User: What is the starting design, and how does it sit on its target?

Advisor: The target is a ubiquitin-like domain-containing protein from Hericiaceae, possibly just one domain of it: MAKAEPSQSAGSQAEDADVKPGLSEKIQVQVEFEGRSVKFALKRTALVRKVFAAAATAFNMDAASLRFAFRGKRLRPEDDDTPDSLDMDDGDTIDAHVQQVGGFL

The starting design is a 75-residue minibinder: SSEREERLRRIEERFRRFFDLIIDLLLDEDPEENYEEFMEIMGNFIEQQEVSDEDKRRLRRILRRLFEEYIRRRQ

The two are predicted to dock like this:
């Protein structure tokens, strides 16, 4: 059943609800720390900060001892970042690192 | 042996905390609809622990019981 799209298929304006309705609102995001990773499923509107405590728990770390970043942007627990606002794609990675002492720089 | 038991106890405590956090993360909606995603996440946690296959099977049994109890409490 090979079928070309009509000439009207332009970007995000097309209806894509029939492709995978169970996955249309969720993406997989992984958090990576020192060669270890843990994967989460998030709605594109969910607060990314919700994964910080879970990831830290998976890594046997306190969430306050870690910092998280996506594509070089620091993700702070007080910010309302979402996969949608960060333009994350399915399978994207959040990087976790040990929080540096002092924190003023 | 007693050090192994202590280590397993700490893993079980962390596992229960992780369970609660993932429940909260995934379950603004019907938990049965999120079952496969939830179990995948919990299964990956178990597989990453440096414990015996027997201990991993124990954690999977605990997982099943915790989830069944959670579902029963909601209904």
């Amino acid at each position: 059943m090979a079928k070309a799209e009509p000439s009207q298929s332009a970007g995000s304006q097309a209806e894509d609800a029939d492709v995978k309705p169970g996955l249309s609102e969720k993406i997989q995001v992984q958090v990576e720390f020192e060669g270890r990773s843990v994967k989460f499923a998030l709605k594109r509107t969910a607060l990314v900060r919700k994964v910080f405590a879970a990831a830290a728990t998976a890594f046997n770390m306190d969430a306050a001892s870690l910092r998280f970043a996506f594509r070089g942007k620091r993700l702070r627990p007080e910010d309302d970042d979402t996969p949608d606002s960060l333009d994350m794609d399915d399978g994207d990675t959040i990087d976790a690192h040990v929080q540096q002492v002092g924190g003023f720089l | 042996s007693s050090e192994r038991e202590e280590r397993l106890r700490r893993i079980e405590e962390r596992f229960r905390r992780f369970f609660d956090l993932i429940i909260d993360l995934l379950l603004d909606e019907d938990p049965e609809e999120n079952y496969e995603e939830f179990m995948e996440i919990m299964g990956n946690f178990i597989e990453q622990q440096e414990v015996s296959d027997e201990d991993k099977r124990r954690l999977r049994r605990i997982l099943r019981r915790l989830f069944e109890e959670y579902i029963r409490r909601r209904q």

All structures and binding effects here come from computation, not experiment.

On the binder's first helix, R14, R17, F18 and L21 cover the target helix around A53, A54, T57 and A58. Binder I22, L25 and L26 reach target strand residues F40 to L42, with L25 also touching target K50 and V51. The binder's second helix adds N34, E37, I41, F45 and Q48, mostly along the strand.

User: Each round changes the template, the best design so far. What does binder I22->L do?

Advisor: Computed binding goes down sharply. Both side chains rest against target F40, so the contacts don't explain the loss. Isoleucine's branch near the backbone may fit this spot better.

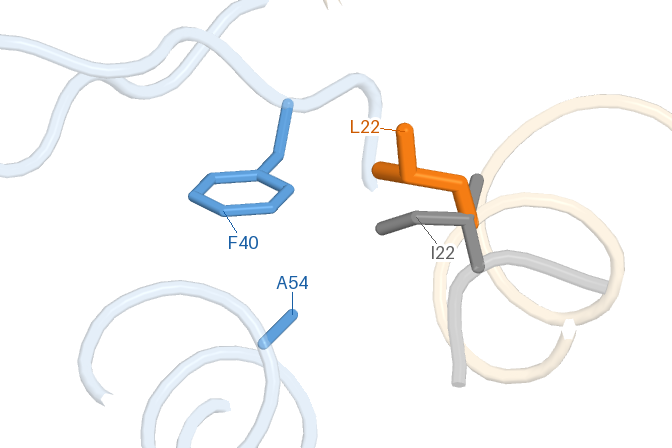
Binder I22->L beside target F40 and A54, with the old side chain gray, the new one orange and target residues blue. Here and below, any dashes link polar atoms that lie close in one sampled model; the description keeps to bonds found in a majority of the models.

User: And L25->A?

Advisor: It is predicted to weaken binding greatly. Binder L25 nestles among target F40, L42, K50 and V51, whereas the alanine variant has no reliable placement. A methyl group probably cannot fill that hydrophobic space.

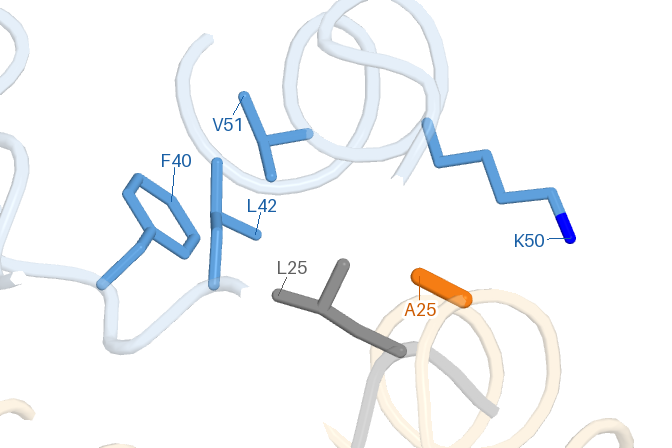
Binder L25->A with target F40, L42, K50 and V51.

User: What about R17->H?

Advisor: Computed binding goes down. Binder R17 lies against target T57 and hydrogen-bonds to it, while histidine only grazes it, presumably for lack of reach.

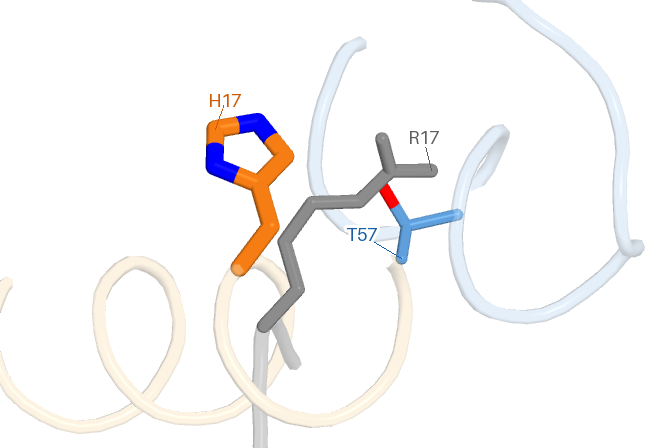
Binder R17->H near target T57.

User: How does E37->K fare?

Advisor: It is predicted to destabilize the complex severely. Binder E37 rests on target A41; with lysine, the binding arrangement becomes uncertain. Target K26 is nearby and may repel another positive charge.

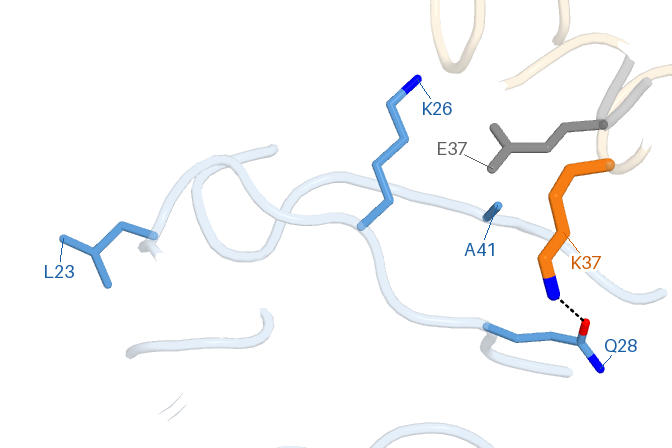
Binder E37->K with target K26, Q28 and A41.

User: What happens with L25->K?

Advisor: Computed binding goes down steeply, and no dependable pose replaces leucine's fit against target F40, L42, K50 and V51. Burying a charge there is probably costly. Together with alanine, this suggests the position needs both bulk and hydrophobicity.

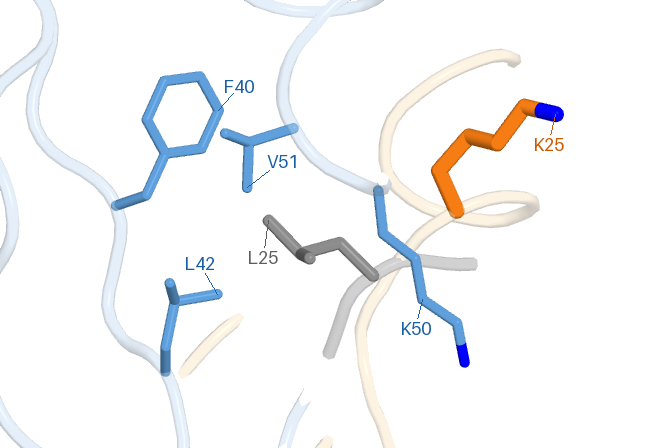
Binder L25->K with target F40, L42, K50 and V51.

User: And D28->N?

Advisor: Computed binding is essentially unchanged, so the template stays. Neither residue at this binder loop position keeps contact with the target, which may be why the charge matters little.

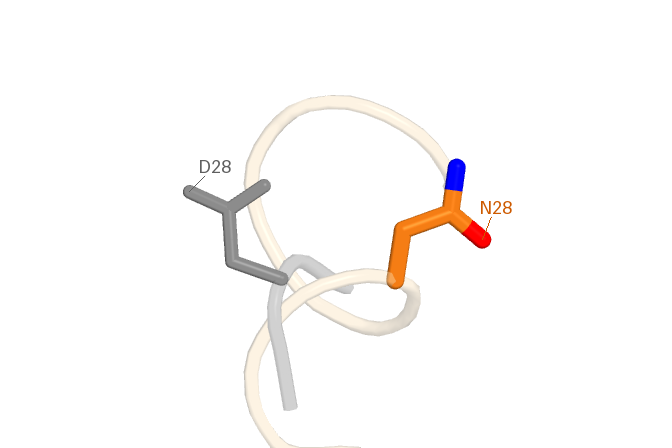
Binder D28->N, with no target residue close enough to draw.

User: What does L21->V do?

Advisor: It is predicted to weaken binding substantially. Binder L21 covers target A53 and A54, but the valine variant cannot be placed with confidence. Valine is shorter and less suited to helices, and either could matter.

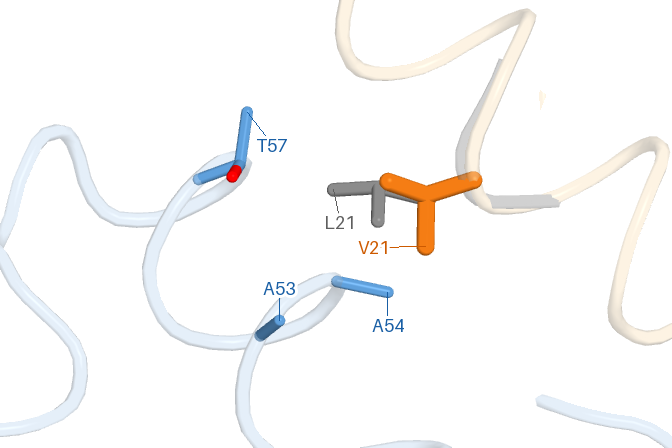
Binder L21->V, overlaid on the earlier pose, with target A53, A54 and T57.

User: How about R14->M with Q48->G?

Advisor: The pair is predicted to destabilize the complex greatly, and the pose becomes unclear. Binder R14 hydrogen-bonds to the backbone of target T57 and A58, and binder Q48 to that of target S37. Neither replacement offers such side-chain bonds, though their effects cannot be separated.

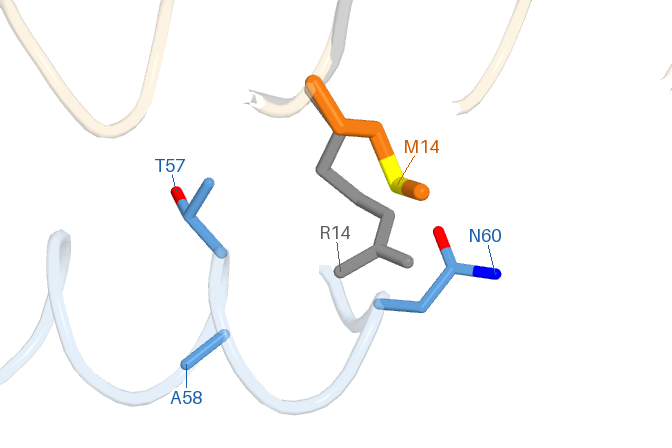
Binder R14->M, overlaid on the earlier pose, with target T57, A58 and N60.

User: And R14->Q with R17->T?

Advisor: Computed binding goes down a long way, with no convincing pose. Both binder arginines hydrogen-bond at target T57. Their shorter, neutral replacements may fail to reach it, but either change could be responsible.

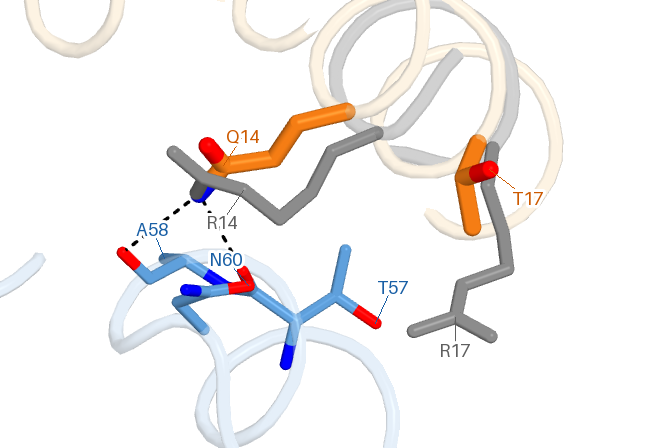
Binder R14->Q and R17->T with target T57, A58 and N60.

User: What about E37->R?

Advisor: This is predicted to weaken binding severely. Glutamate's contact with target A41 gives way to an uncertain arrangement. Lysine does likewise, supporting the inference that positive charge is unwelcome near target K26.

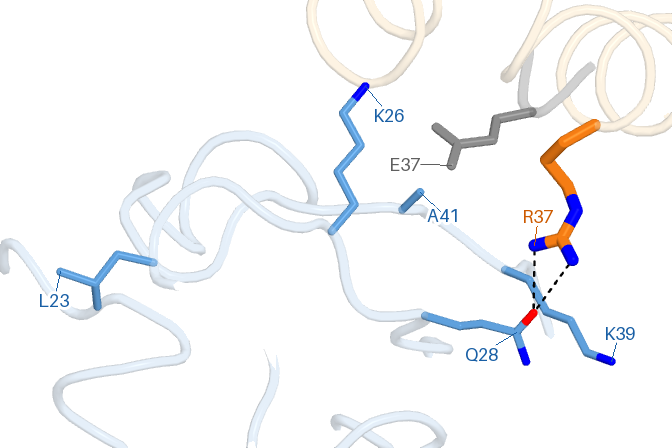
Binder E37->R with target K26, K39 and A41.

User: What does N44->Q do?

Advisor: Computed binding goes up, and this becomes the template. Binder N44 has no lasting target contact, while glutamine brushes target S37, V38 and K39. Its extra methylene plausibly brings the amide within reach of the strand.

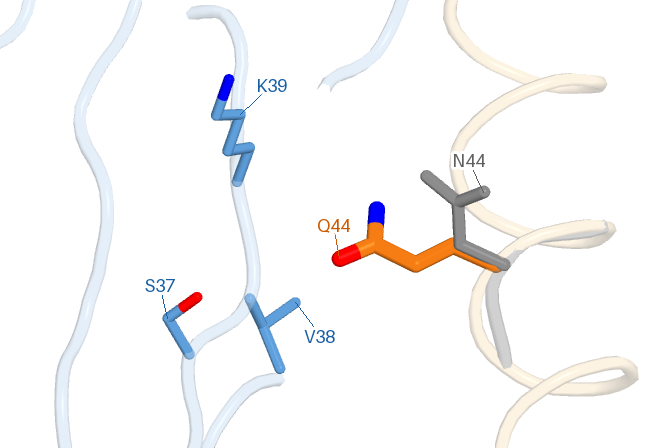
Binder N44->Q, with the old binder overlaid on the new pose, near target S37, V38 and K39.

User: And F18->L?

Advisor: It is predicted to destabilize the complex markedly. Binder F18 spreads over target A54, T57 and A58, while leucine leaves the pose in doubt. These small target residues probably need a broad ring to cover them.

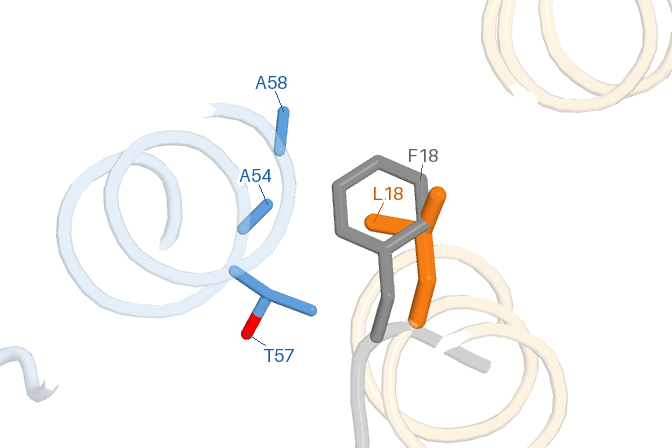
Binder F18->L with target A54, T57 and A58.

User: How does L26->Y fare?

Advisor: It is predicted to strengthen binding greatly and joins Q44 in the template. Binder L26 simply rests on target A41, whereas tyrosine hydrogen-bonds to its backbone, presumably through the hydroxyl, which suits an exposed strand edge.

The surroundings shift too. Binder D24 gains a backbone hydrogen bond to target K50, and binder E29 a salt bridge with target K26. Binder L25 loses contact with target F40 and V51, and binder R14 stops packing against target T57. The gain may reflect this whole adjustment.

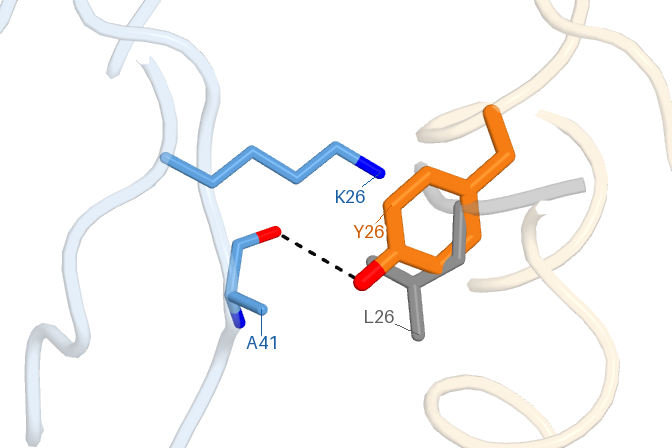
Binder L26->Y with target K26 and A41.

User: What about F18->L with D20->A?

Advisor: Computed binding goes down sharply. Binder L18 retains target A54 and T57 but loses A58, and binder position 20 has no stable contact either way. Elsewhere, binder L25 regains target F40 and V51 but loses L42, and binder I22 leaves target F40. F18->L is the likelier cause, given its effect alone.

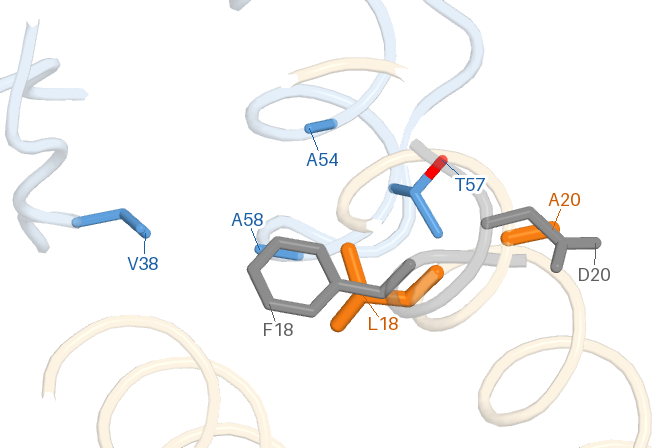
Binder F18->L and D20->A with target V38, A54, T57 and A58.

User: And L8->Y with E37->D?

Advisor: Together they are predicted to stabilize the complex, and both enter the template. Binder position 8 stays off the interface. Binder D37 keeps the salt bridge that E37 makes with target K26 in the preceding template, and still touches target A41. Binder I41 picks up target F40, while binder N34 loses its hydrogen bond to target K26. Retaining the acid fits the earlier rounds, but neither change can be credited alone.

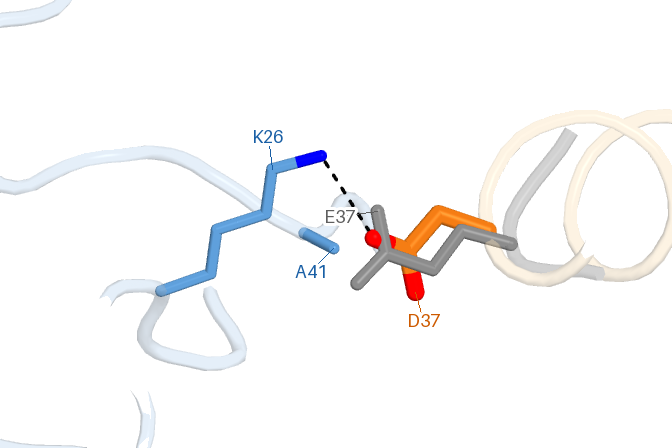
Binder E37->D with target K26 and A41.

User: What does R14->I do?

Advisor: It is predicted to weaken binding greatly. Isoleucine still touches target T57 and N60, but loses arginine's hydrogen bonds to the backbone of target T57 and A58. The links from binder D24 to target K50 and binder E29 to target K26 also go. Arginine probably caps the end of the target helix, which a hydrocarbon cannot do.

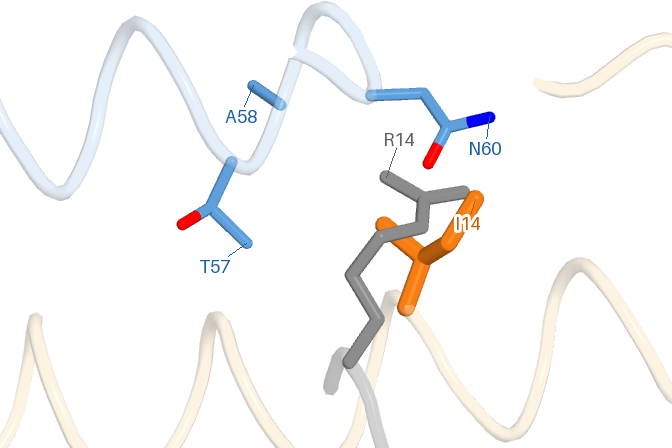
Binder R14->I with target T57, A58 and N60.

User: And I22->V?

Advisor: Computed binding goes down. Isoleucine sits against target F40, whereas valine only skims F40 and target A54. Binder L25 regains target F40, but the D24 and E29 bonds are lost. Since leucine also fares worse, both length and branching seem to matter.

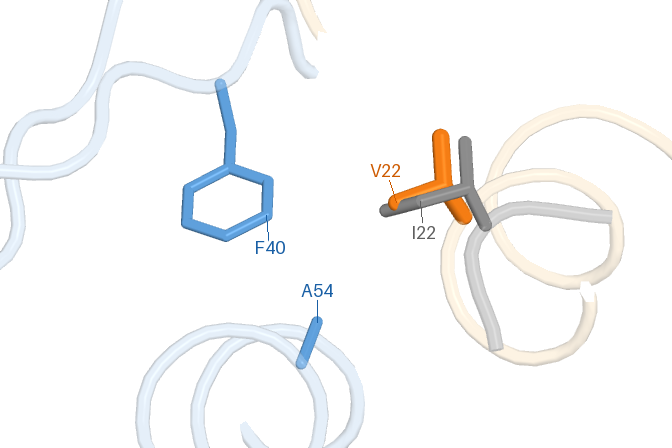
Binder I22->V with target F40 and A54.

User: What if R14->I and I22->V are combined?

Advisor: The combination is predicted to destabilize the complex strongly. Binder I14 lacks the bonds to the target backbone, and binder V22 leaves target F40, just brushing A54. Each change is unfavorable alone, and neither appears to compensate for the other.

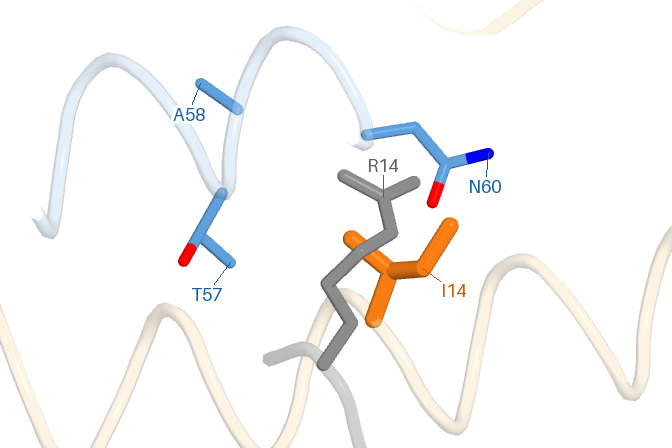
Binder R14->I with target T57, A58 and N60.

User: How about E29->N with Q44->E?

Advisor: Computed binding goes down steeply. Binder N29 stays against target K43 but loses the salt bridge with target K26. Binder Q44, which in this template lies on target V38 and hydrogen-bonds to the K39 backbone, becomes a glutamate that hardly reaches K39. Binder Q48 also loses its bond to target S37. Removing a charge partner and an amide donor could each contribute.

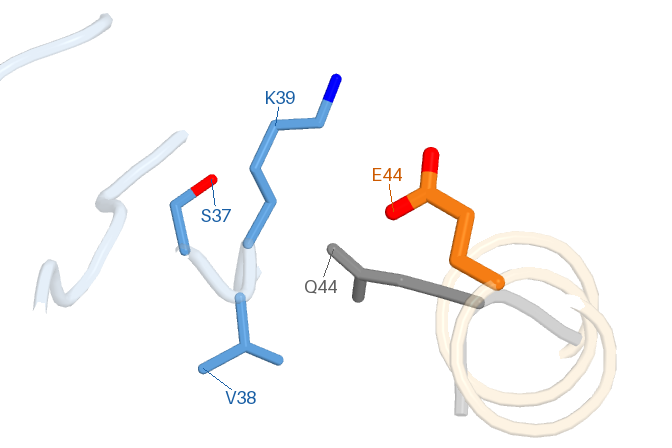
Binder Q44->E with target S37, V38 and K39.

User: Which design comes out best overall?

Advisor: The one carrying L8->Y, L26->Y, E37->D and N44->Q, with a confidently modelled interface and far stronger predicted binding than the start: SSEREERYRRIEERFRRFFDLIIDLYLDEDPEENYEDFMEIMGQFIEQQEVSDEDKRRLRRILRRLFEEYIRRRQ

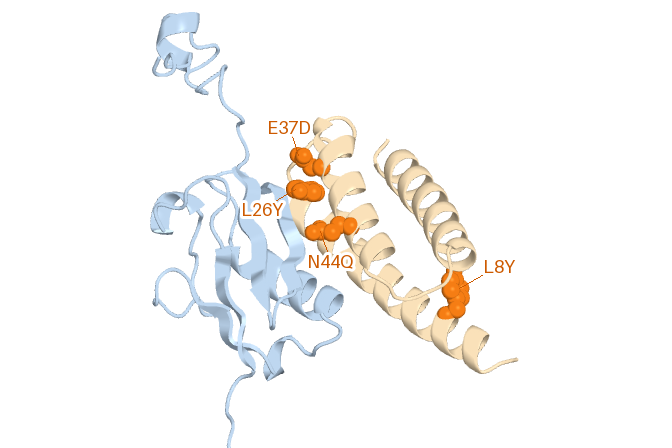
The final complex, with the target pale blue, the binder pale orange and changed side chains as orange spheres.

User: What does this target want from a binder?

Advisor: The predictions favor a closely fitted hydrophobic center: binder F18 and L21 over the target's alanine-rich helix face, I22 against target F40, and L25 against target L42 and K50. Binder I41 and F45 also touch this surface, though their roles are untested.

Around it, they favor polar side chains that reach the target backbone: binder R14 at the helix end, and Y26, Q44 and probably Q48 along the strand. Binder R17 suits target T57, while acids at binder 37 and probably 29 complement target K26.

They disfavor shrinking or reshaping the central side chains, putting lysine at binder 25, placing positive charge at binder 37, and giving up the hydrogen bonds of binder R14.